Replacements in a minibinder against a bacterial (2Fe-2S)-binding protein

A site made mostly of loops, with exposed hydrophobic side chains among basic ones, poses an awkward chemical problem: a binder must cover the nonpolar surface without stranding the charges and backbone groups around it. Here that site belonged to a bacterial (2Fe-2S)-binding protein, and the binder was an 86-residue miniprotein with three helices. Every structure, and every gain, loss or neutral effect described, is a computational estimate rather than a measurement.

Target sequence: MAESHRVDLVAAFPPGERRIVVPFRGRAGIGVFNIAGAYHALRNICPHKSGPLCTGRVTGRAIATAPPSGRPLDDAGYQIERDGEIIRCPWHLWEFEIATGRCLVDPTVRVKTYPTAIEDGWVVVYADEADLPPQP

Starting binder: PVSSESFFDDEEIFQFKENMLDLAEENPKEAREFVKSQRRWLTNFIENEDDDDDDDVEGFFSKEEAEIMLEALEMLSEYIDERLRQ

Folding the sequences together gives this model.
């Protein structure tokens, strides 16, 4: 019974990429994301309706900006905040913070996360925080 | 809880189809590969439904519901292939 899984070599897993690990902890798998050198692991199951969450688009949160004209009813622009930190489920477009699993629109909803570590040049995902070896 | 009749309501099926179609119209080449990946995922999910390590998930769609979604994805794949031949 595996308590951990080697995902990929650090050298082969640059920032902005993801890996979906199957089979480890269920048939849906675990998505592992490299965000600016930090590795985050999420269950590949959307808590909304069980779609394959980690296959979705990585994006940020669109934030309305003031209209360029300064007039209240003119077309407002949008800008992306936290780009690269949000995963959007492709089935119904629910969005979650990759680092925490927290749903953007409902903070009481969360995707299960898994601890990660770097061991012998590998990115490793663990089934549980208790299985993570002591970190130096 | 999961209803006794279905996991998805009609609006959820509709939104799934519309979101896939929107991707296909935005970028057919990307959509083709993505739709293929979704079909593989659903097929694997159906074929391995006895895996029980998801005990903290409240429920899953039925095989019948997955087959409805697979049929929609098959039709969409044909649409995308037609678009790419033009």
């Amino acid at each position: 019974m595996a308590e951990s899984h080697r995902v990929d070599l650090v050298a082969a897993f640059p920032p902005g990429e993801r890996r979906i690990v199957v089979p480890f902890r269920g048939r849906a798998g675990i998505g592992v994301f490299n965000i600016a050198g930090a590795y985050h692991a999420l269950r590949n199951i959307c808590p909304h309706k069980s779609g394959p969450l980690c296959t979705g688009r990585v994006t940020g949160r669109a934030i309305a900006t003031a209209p360029p004209s300064g007039r209240p009813l003119d077309d407002a622009g949008y800008q992306i905040e936290r780009d690269g930190e949000i995963i959007r489920c492709p089935w119904h477009l629910w969005e979650f913070e990759i680092a925490t699993g927290r749903c953007l629109v409902d903070p009481t909803v969360r995707v299960k996360t898994y601890p990660t570590a770097i061991e012998d040049g590998w990115v490793v995902v663990y089934a549980d925080e208790a299985d993570l070896p002591p970190q130096p | 809880p999961v209803s006794s009749e279905s996991f998805f309501d009609d609006e959820e099926i509709f939104q799934f189809k519309e979101n896939m179609l929107d991707l296909a119209e935005e970028n057919p080449k990307e959509a083709r590969e993505f739709v293929k990946s979704q079909r593989r995922w659903l097929t694997n999910f159906i074929e391995n439904e006895d895996d029980d390590d998801d005990d903290d998930v409240e429920g899953f769609f039925s095989k019948e519901e997955a087959e409805i979604m697979l049929e929609a994805l098959e039709m969409l794949s044909e649409y995308i292939d037609e678009r790419l031949r033009q």

Replacements were all made in the binder, each time in the parent sequence, meaning the best design so far, which also served as the comparison.

The first trial was Asn44Gln + Phe61Asp. Asn44, in helix 2, grazed target Arg27, while Phe61, in a loop, lay against target Ser50 and Trp91. The pair was expected to reduce affinity greatly, and no reliable complex emerged. A carboxylate is a poor substitute for a ring beside a tryptophan, although the two replacements could not be judged separately.

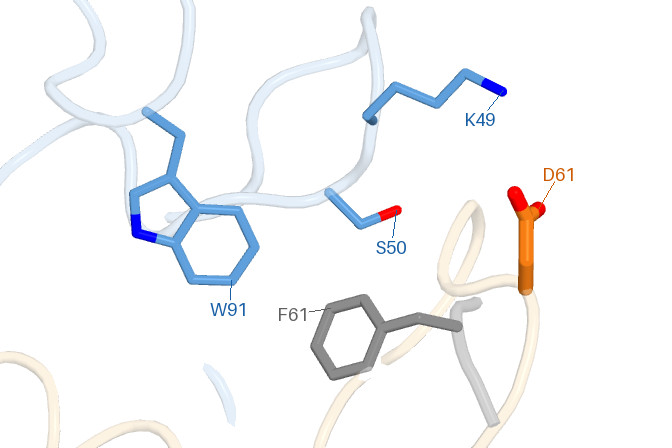
Phe61Asp laid onto the earlier pose near target Lys49, Ser50 and Trp91, with the old side chain gray, the new one orange and target residues blue. These views use one predicted model apiece and draw its polar contacts as dashes; some don't hold up in repeat predictions, and the text doesn't count them.

Trial 2 made Phe45Val in helix 2, where the phenylalanine rested on target Arg27 and hydrogen-bonded to it through its own backbone. The variant was a better predicted binder and became the parent sequence. Valine kept both interactions, and binder Trp41 gained a hydrogen bond to the backbone of target Ala28 and contact with Gly51, though some loop contacts lapsed. The smaller side chain may have let the helix settle closer.

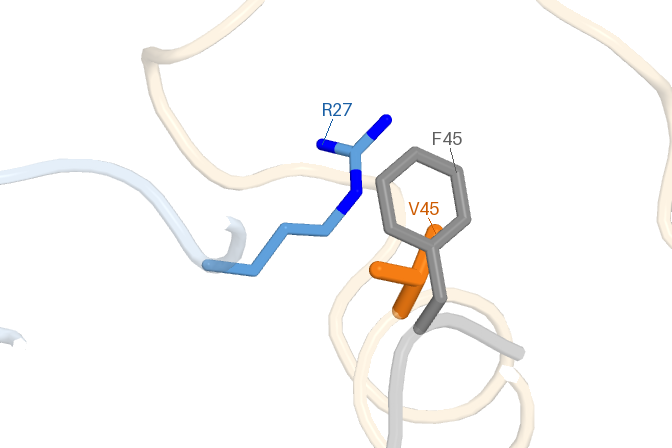
Phe45Val beside target Arg27.

Phe7His + Asp56Gln, in trial 3, changed two loop residues. Phe7 lay on target Lys49 and Ser50, and Asp56 formed a salt bridge with target Arg43. This combination was predicted to be harmful. His7 hydrogen-bonded to both of the ring's former partners, but Gln56 found no lasting contact. The new polar bonds apparently did not repay the lost charge pair and reduced packing.

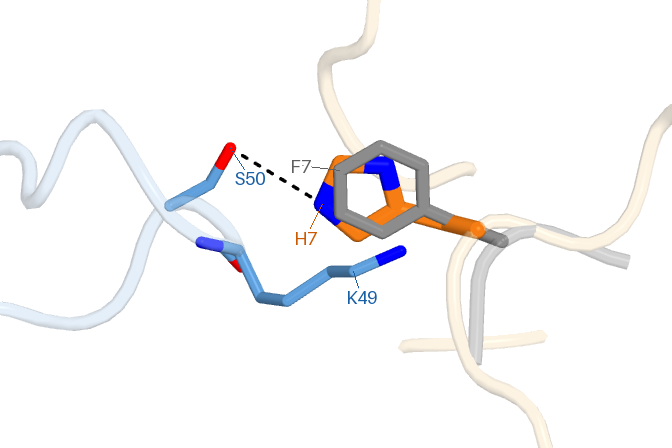
Phe7His with target Lys49 and Ser50.

Trial 4 combined Asp52Glu + Phe61Gln. Asp52, in the binder's acidic loop, only brushed target Arg25 and Gly26, whereas Phe61 covered Ser50 and Trp91. The result was a much poorer predicted binder. Glu52 remained peripheral, Gln61 made no stable contact, and binder Phe7 and Phe8 lost packing too, suggesting that these three rings supported one another.

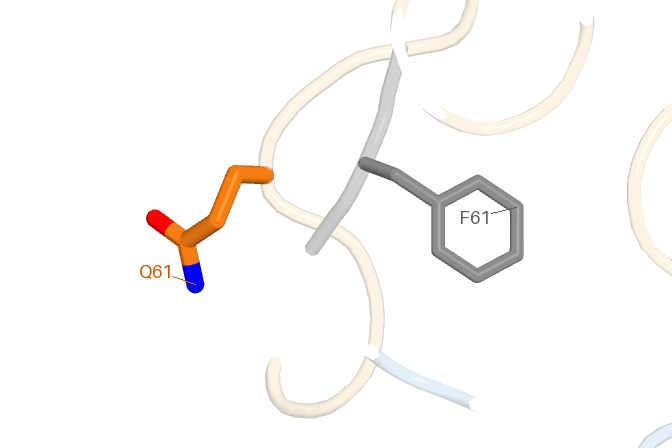
Phe61Gln, with the old binder laid onto the new pose and no target residue near enough to draw.

In trial 5, Gln38Met replaced a helix 2 amide that hydrogen-bonded to target Thr55 and Trp91. This single replacement was expected to reduce affinity sharply. The complex could not be modelled with confidence. Methionine is of similar size but cannot reproduce those hydrogen bonds, so polar chemistry probably mattered here.

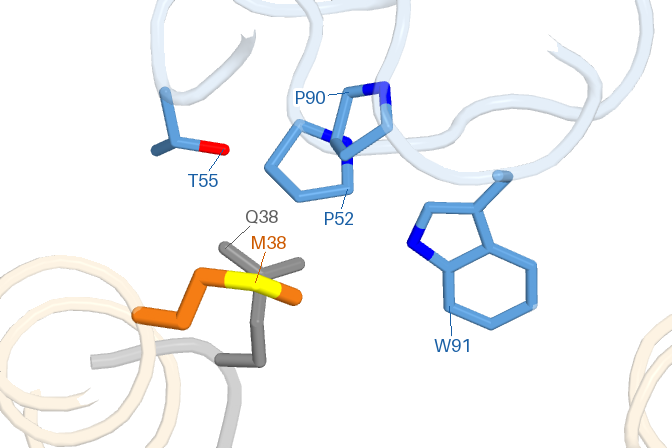
Gln38Met among target Pro52, Thr55, Pro90 and Trp91.

Trial 6 brought Phe34Met + Phe61Arg, exchanging a helix 2 ring that sat on target Thr55 and Pro90 along with the loop ring on Ser50 and Trp91. Together they were predicted to be very harmful. Met34 kept Pro90 and traded Thr55 for Gly56, but Arg61 merely skimmed target Lys49, and binder Phe7 lost its hold. A positive charge beside that lysine was a plausible culprit, though not an isolated one.

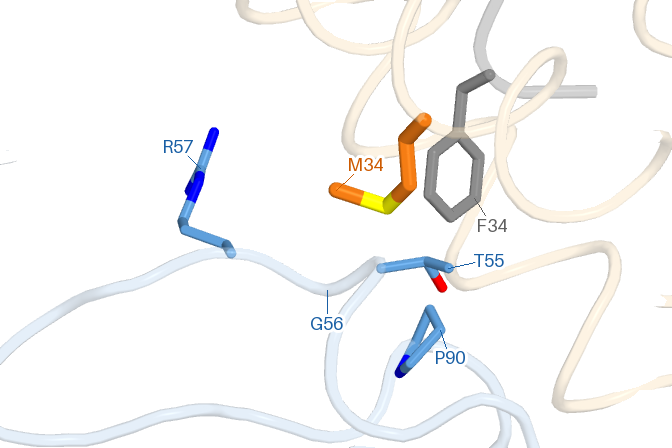
Phe34Met near target Thr55, Gly56, Arg57 and Pro90.

Phe8Ser + Met20Lys followed in trial 7. Phe8 lay against target Lys49 and Trp91, and Met20, in helix 1, against Pro90 and Trp91. A large reduction in affinity was expected, with no dependable pose. Both replacements withdrew hydrophobic cover from the same target tryptophan, and either might have been responsible.

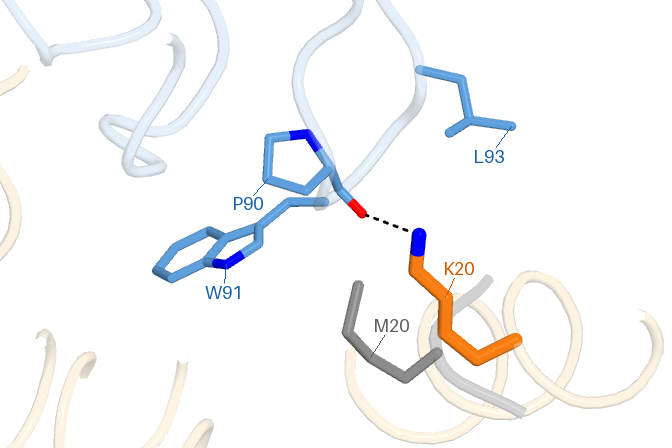
Met20Lys near target Pro90, Trp91 and Leu93.

Trial 8 paired Leu42Met + Glu49Lys. Leu42, in helix 2, touched target Trp91, and the backbone of loop residue Glu49 hydrogen-bonded to target Arg27. This variant was a far poorer predicted binder. Met42 still reached Trp91, but the new lysine had no steady partner, the binder shifted, and its Phe7 came away from the target. Charge reversal near an arginine, or a more flexible side chain at 42, could have unsettled the pose.

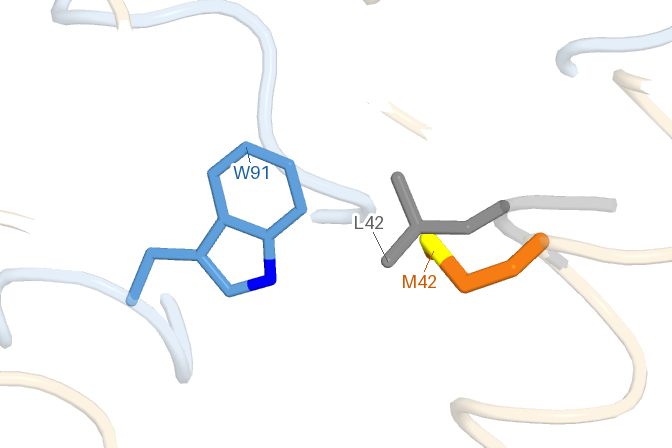
Leu42Met against target Trp91.

Trial 9 tested Val57Glu, at a loop position in only glancing contact with target Arg43, Ile45 and Ser50. It was predicted to be harmless but no improvement, and was not kept. Glu57 stayed at the fringe of Arg43 without forming a salt bridge. An opposite charge nearby was apparently not enough.

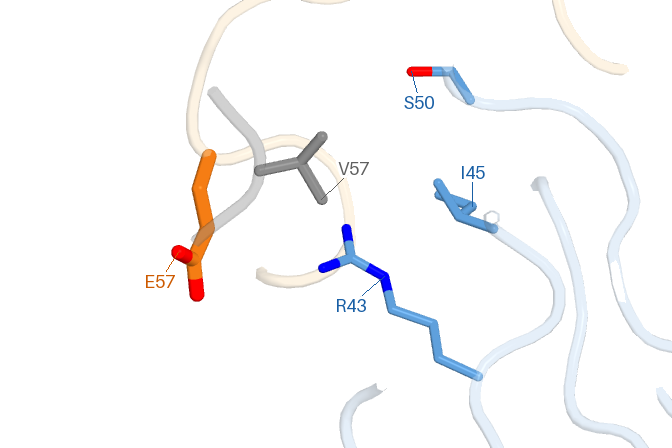
Val57Glu near target Arg43, Ile45 and Ser50.

Trial 10 altered helix 1 with Phe16Gln + Asn19Gln. Phe16 rested on target Trp91, while Asn19 hydrogen-bonded to that residue's backbone and touched Leu93. The prediction was for severe harm, and no trustworthy pose was found. Losing the ring probably uncovered the tryptophan, and the longer amide at 19 may also have overshot its partner.

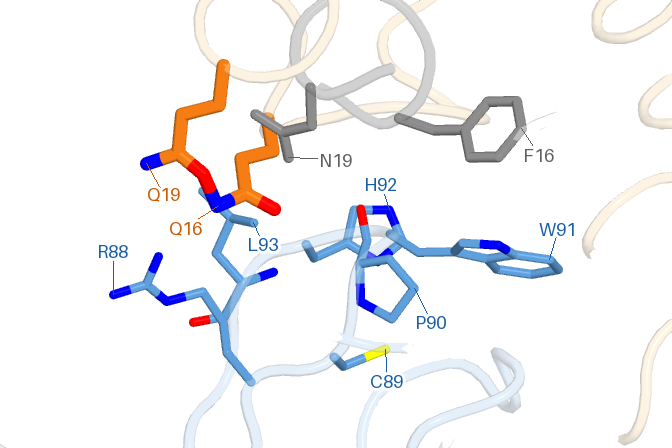
Phe16Gln and Asn19Gln laid onto the earlier pose beside target Pro90, Trp91, His92 and Leu93.

Phe61Tyr, in trial 11, added just a hydroxyl to the ring lying on target Ser50 and Trp91. It was expected to reduce affinity substantially. Tyr61 retained both contacts, while binder Asn44 and Glu49 lost hydrogen bonds to target Arg27. The contacts did not really explain so large an effect, though poor tolerance of polar groups here would fit all the replacements tried.

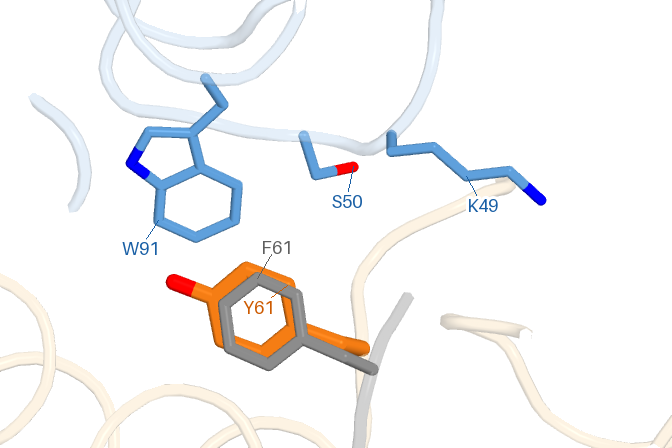
Phe61Tyr with target Lys49, Ser50 and Trp91.

Trial 12 was Asp51Asn, neutralizing a loop residue that lightly touched target Gly26 and Arg27. Predicted affinity was essentially unchanged, and the parent sequence stood. Asn51 still brushed Arg27, and binder Glu49 lost its backbone hydrogen bond there. Neither that bond nor the charge seemed to contribute much.

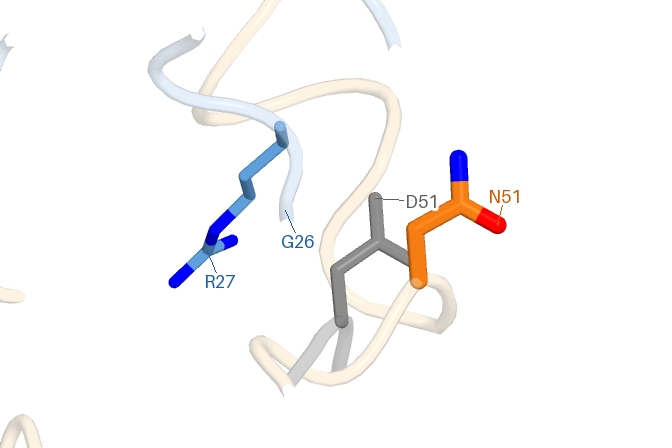
Asp51Asn near target Gly26 and Arg27.

Trial 13 introduced Asn44Ile + Glu49Ser. In the parent sequence, Asn44 hydrogen-bonded to the backbone of target Arg27, and Glu49 bonded to the same arginine through its own backbone. The pair was predicted to be neutral and was not carried forward. Both new residues only grazed Arg27, which suggested that these peripheral hydrogen bonds were dispensable.

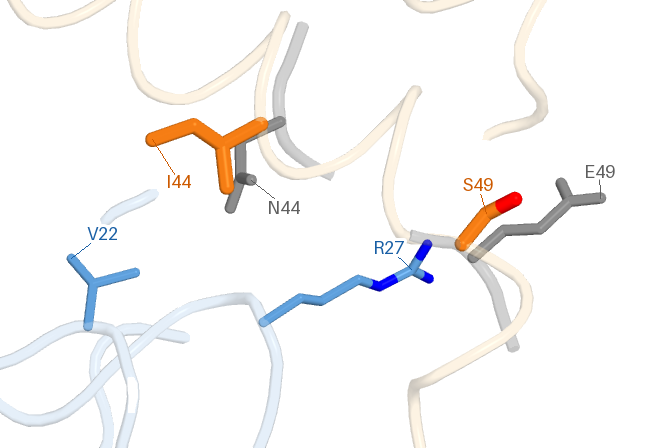
Asn44Ile and Glu49Ser near target Val22 and Arg27.

In trial 14, Phe8Leu + Phe61His replaced two rings on target Trp91, the first also touching Lys49 and the second Ser50. A much poorer predicted binder resulted. Leu8 scarcely reached Lys49, and His61 had no persistent contact. Binder Phe60 moved onto Trp91, but this apparently could not compensate for a smaller aliphatic group and a polar ring.

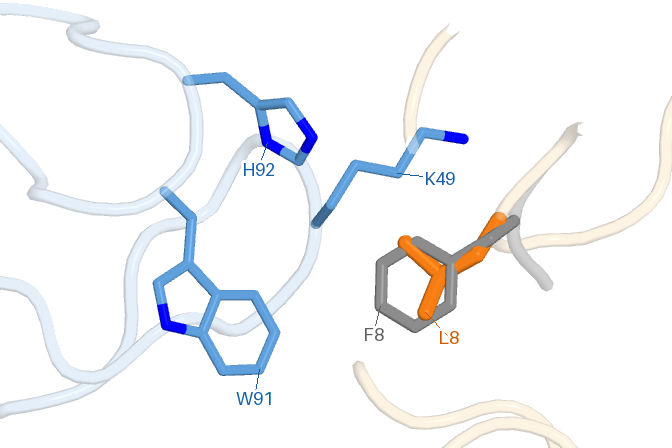
Phe8Leu near target Lys49, Trp91 and His92.

Trial 15 joined Phe7Asn + Trp41Phe. Phe7 lay on target Lys49 and Ser50. Trp41, in helix 2, spanned target Ala28, Gly51, Pro52 and Trp91 and hydrogen-bonded to the Ala28 backbone. The replacements were predicted to be strongly harmful. Asn7 kept only a backbone hydrogen bond to Lys49, while Phe41 preserved the packing but, lacking an indole NH, lost the bond to Ala28. Either loss could have mattered.

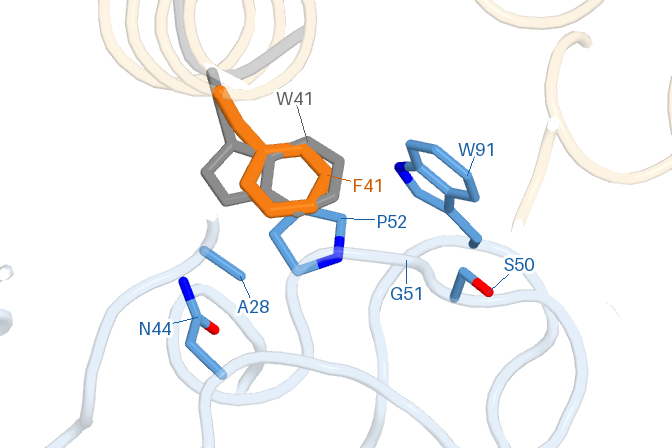
Trp41Phe among target Ala28, Asn44, Ser50, Gly51, Pro52 and Trp91.

Trial 16 made Phe34Leu + Asp52Phe. Phe34 covered target Thr55 and Pro90, and Asp52 hovered near Arg25 and Gly26. The pair was expected to enhance affinity, and both entered the parent sequence. Leu34 kept the ring's partners, and Phe52 reached target Ile45. Salt bridges appeared from binder Glu30 to target Arg57 and from binder Asp50 to target Arg25, while the peripheral bonds to Arg27 lapsed. New hydrophobic burial was a likely contributor, but neither replacement was tested alone.

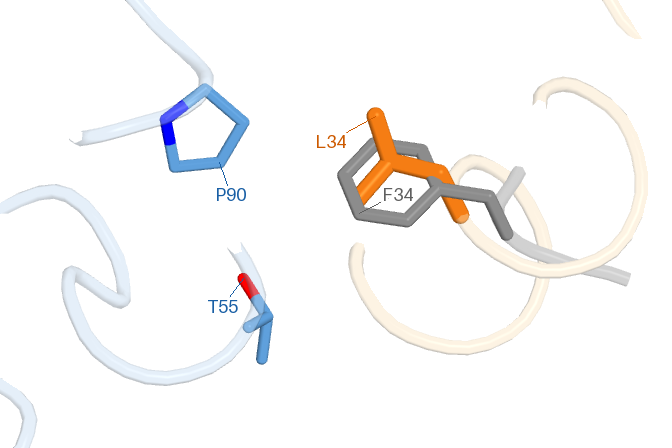
Phe34Leu against target Thr55 and Pro90.

Phe16Ala, in trial 17, cut the helix 1 ring on target Trp91 down to a methyl group. This was a markedly poorer predicted binder. Ala16 still touched Trp91, but binder Trp41 lost its packing on Ala28 and Trp91, and Gln38 its hydrogen bond to Thr55. The ring's bulk probably helped seat helix 2 as well as covering the target.

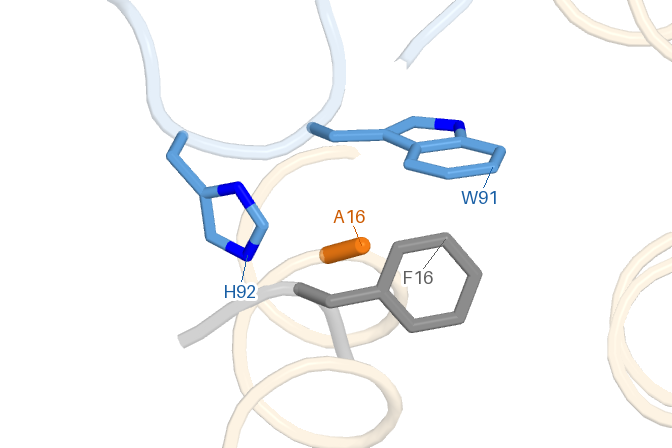
Phe16Ala beside target Trp91 and His92.

Trial 18 changed adjacent loop residues, Phe7Asp + Phe8Tyr. Both rings touched target Lys49, and Phe8 also reached Trp91. Affinity was expected to fall. Neither new residue kept a stable contact, and binder Glu12 lost its salt bridge to Lys49. Despite its charge, Asp7 did not pair with the lysine, so this segment seemed to depend on nonpolar packing.

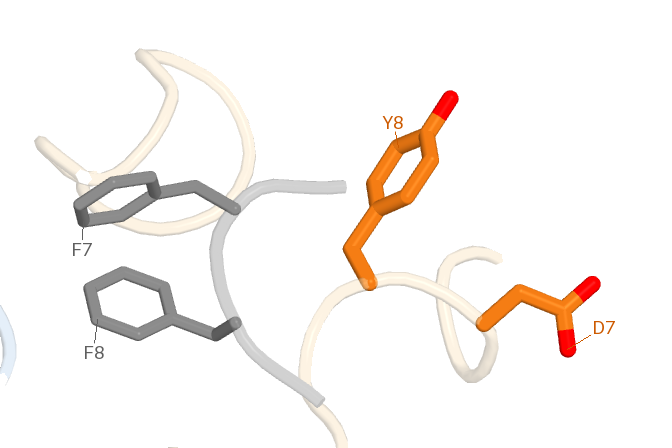
Phe7Asp and Phe8Tyr, with the old binder laid onto the new pose and no target residue within drawing range.

Trial 19 was Asn27Asp + Gln38Asn. Asn27, in a loop, had no regular target contact, while Gln38 hydrogen-bonded to target Thr55 and Trp91. The combination was predicted to be helpful and was retained. Asn38 preserved both bonds, Asp27 remained without a partner, and binder Trp41 gained a hydrogen bond to the backbone of target Asn44. The shorter amide may have drawn helix 2 closer, although the added negative charge could also have suited this basic site.

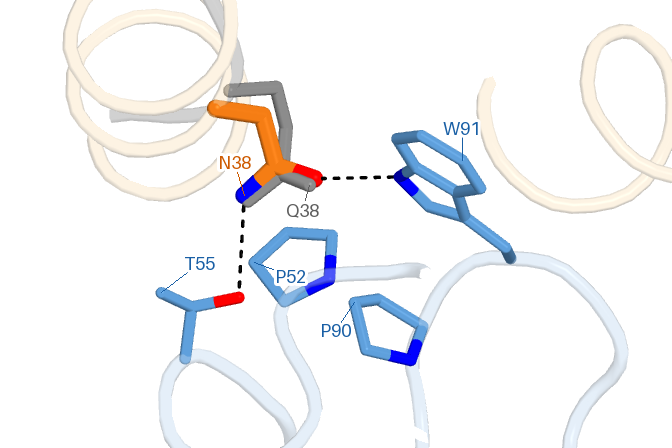
Gln38Asn among target Pro52, Thr55, Pro90 and Trp91.

That variant was the best design overall, carrying Asn27Asp + Phe34Leu + Gln38Asn + Phe45Val + Asp52Phe. It was a far better predicted binder than the start, with a confidently modelled interface.

Final binder: PVSSESFFDDEEIFQFKENMLDLAEEDPKEARELVKSNRRWLTNVIENEDDFDDDDVEGFFSKEEAEIMLEALEMLSEYIDERLRQ

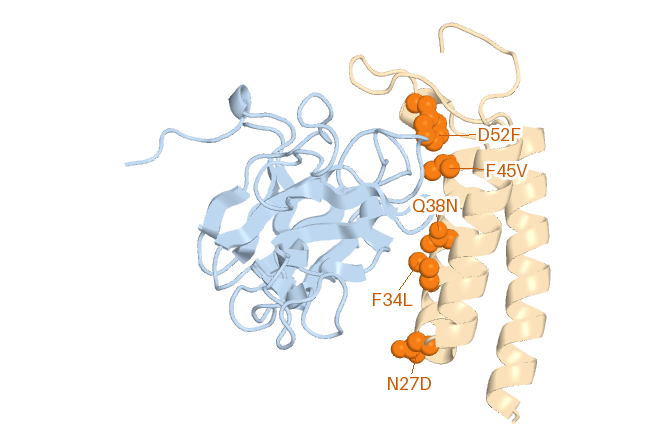
The whole final complex, with the target pale blue, the binder pale orange and side chains that differ from the start as orange spheres.

The predictions favored, above all, a hydrophobic enclosure around target Trp91, supplied by binder Phe8, Phe16, Trp41, Leu42, Phe61 and Met69, with Phe7 covering the adjacent Lys49 and Ser50. Single replacements gave the clearest evidence: position 16 needed bulk, position 61 preferred phenylalanine even to tyrosine, and position 38 needed a hydrogen-bonding side chain for target Thr55 and Trp91, with asparagine in the best design. Paired replacements supported, less directly, keeping the rings at 7 and 8, the indole at 41 and Asn19 against the Trp91 backbone.

Toward the edges, the predictions favored a compact valine at 45 against target Arg27 and Ala28 and, as a pair, leucine at 34 on Thr55 and Pro90 with phenylalanine at 52 on Ile45. Acidic binder residues met the basic rim, with Glu12 on target Lys49, Glu26 and Glu30 on Arg57, and Asp54 and Asp56 on Arg43, whereas positions 44, 49, 51 and 57 tolerated some change. What the predictions argued against was shrinking the rings around Trp91, giving them polar or charged replacements, or leaving the polar partners of position 38 unsatisfied.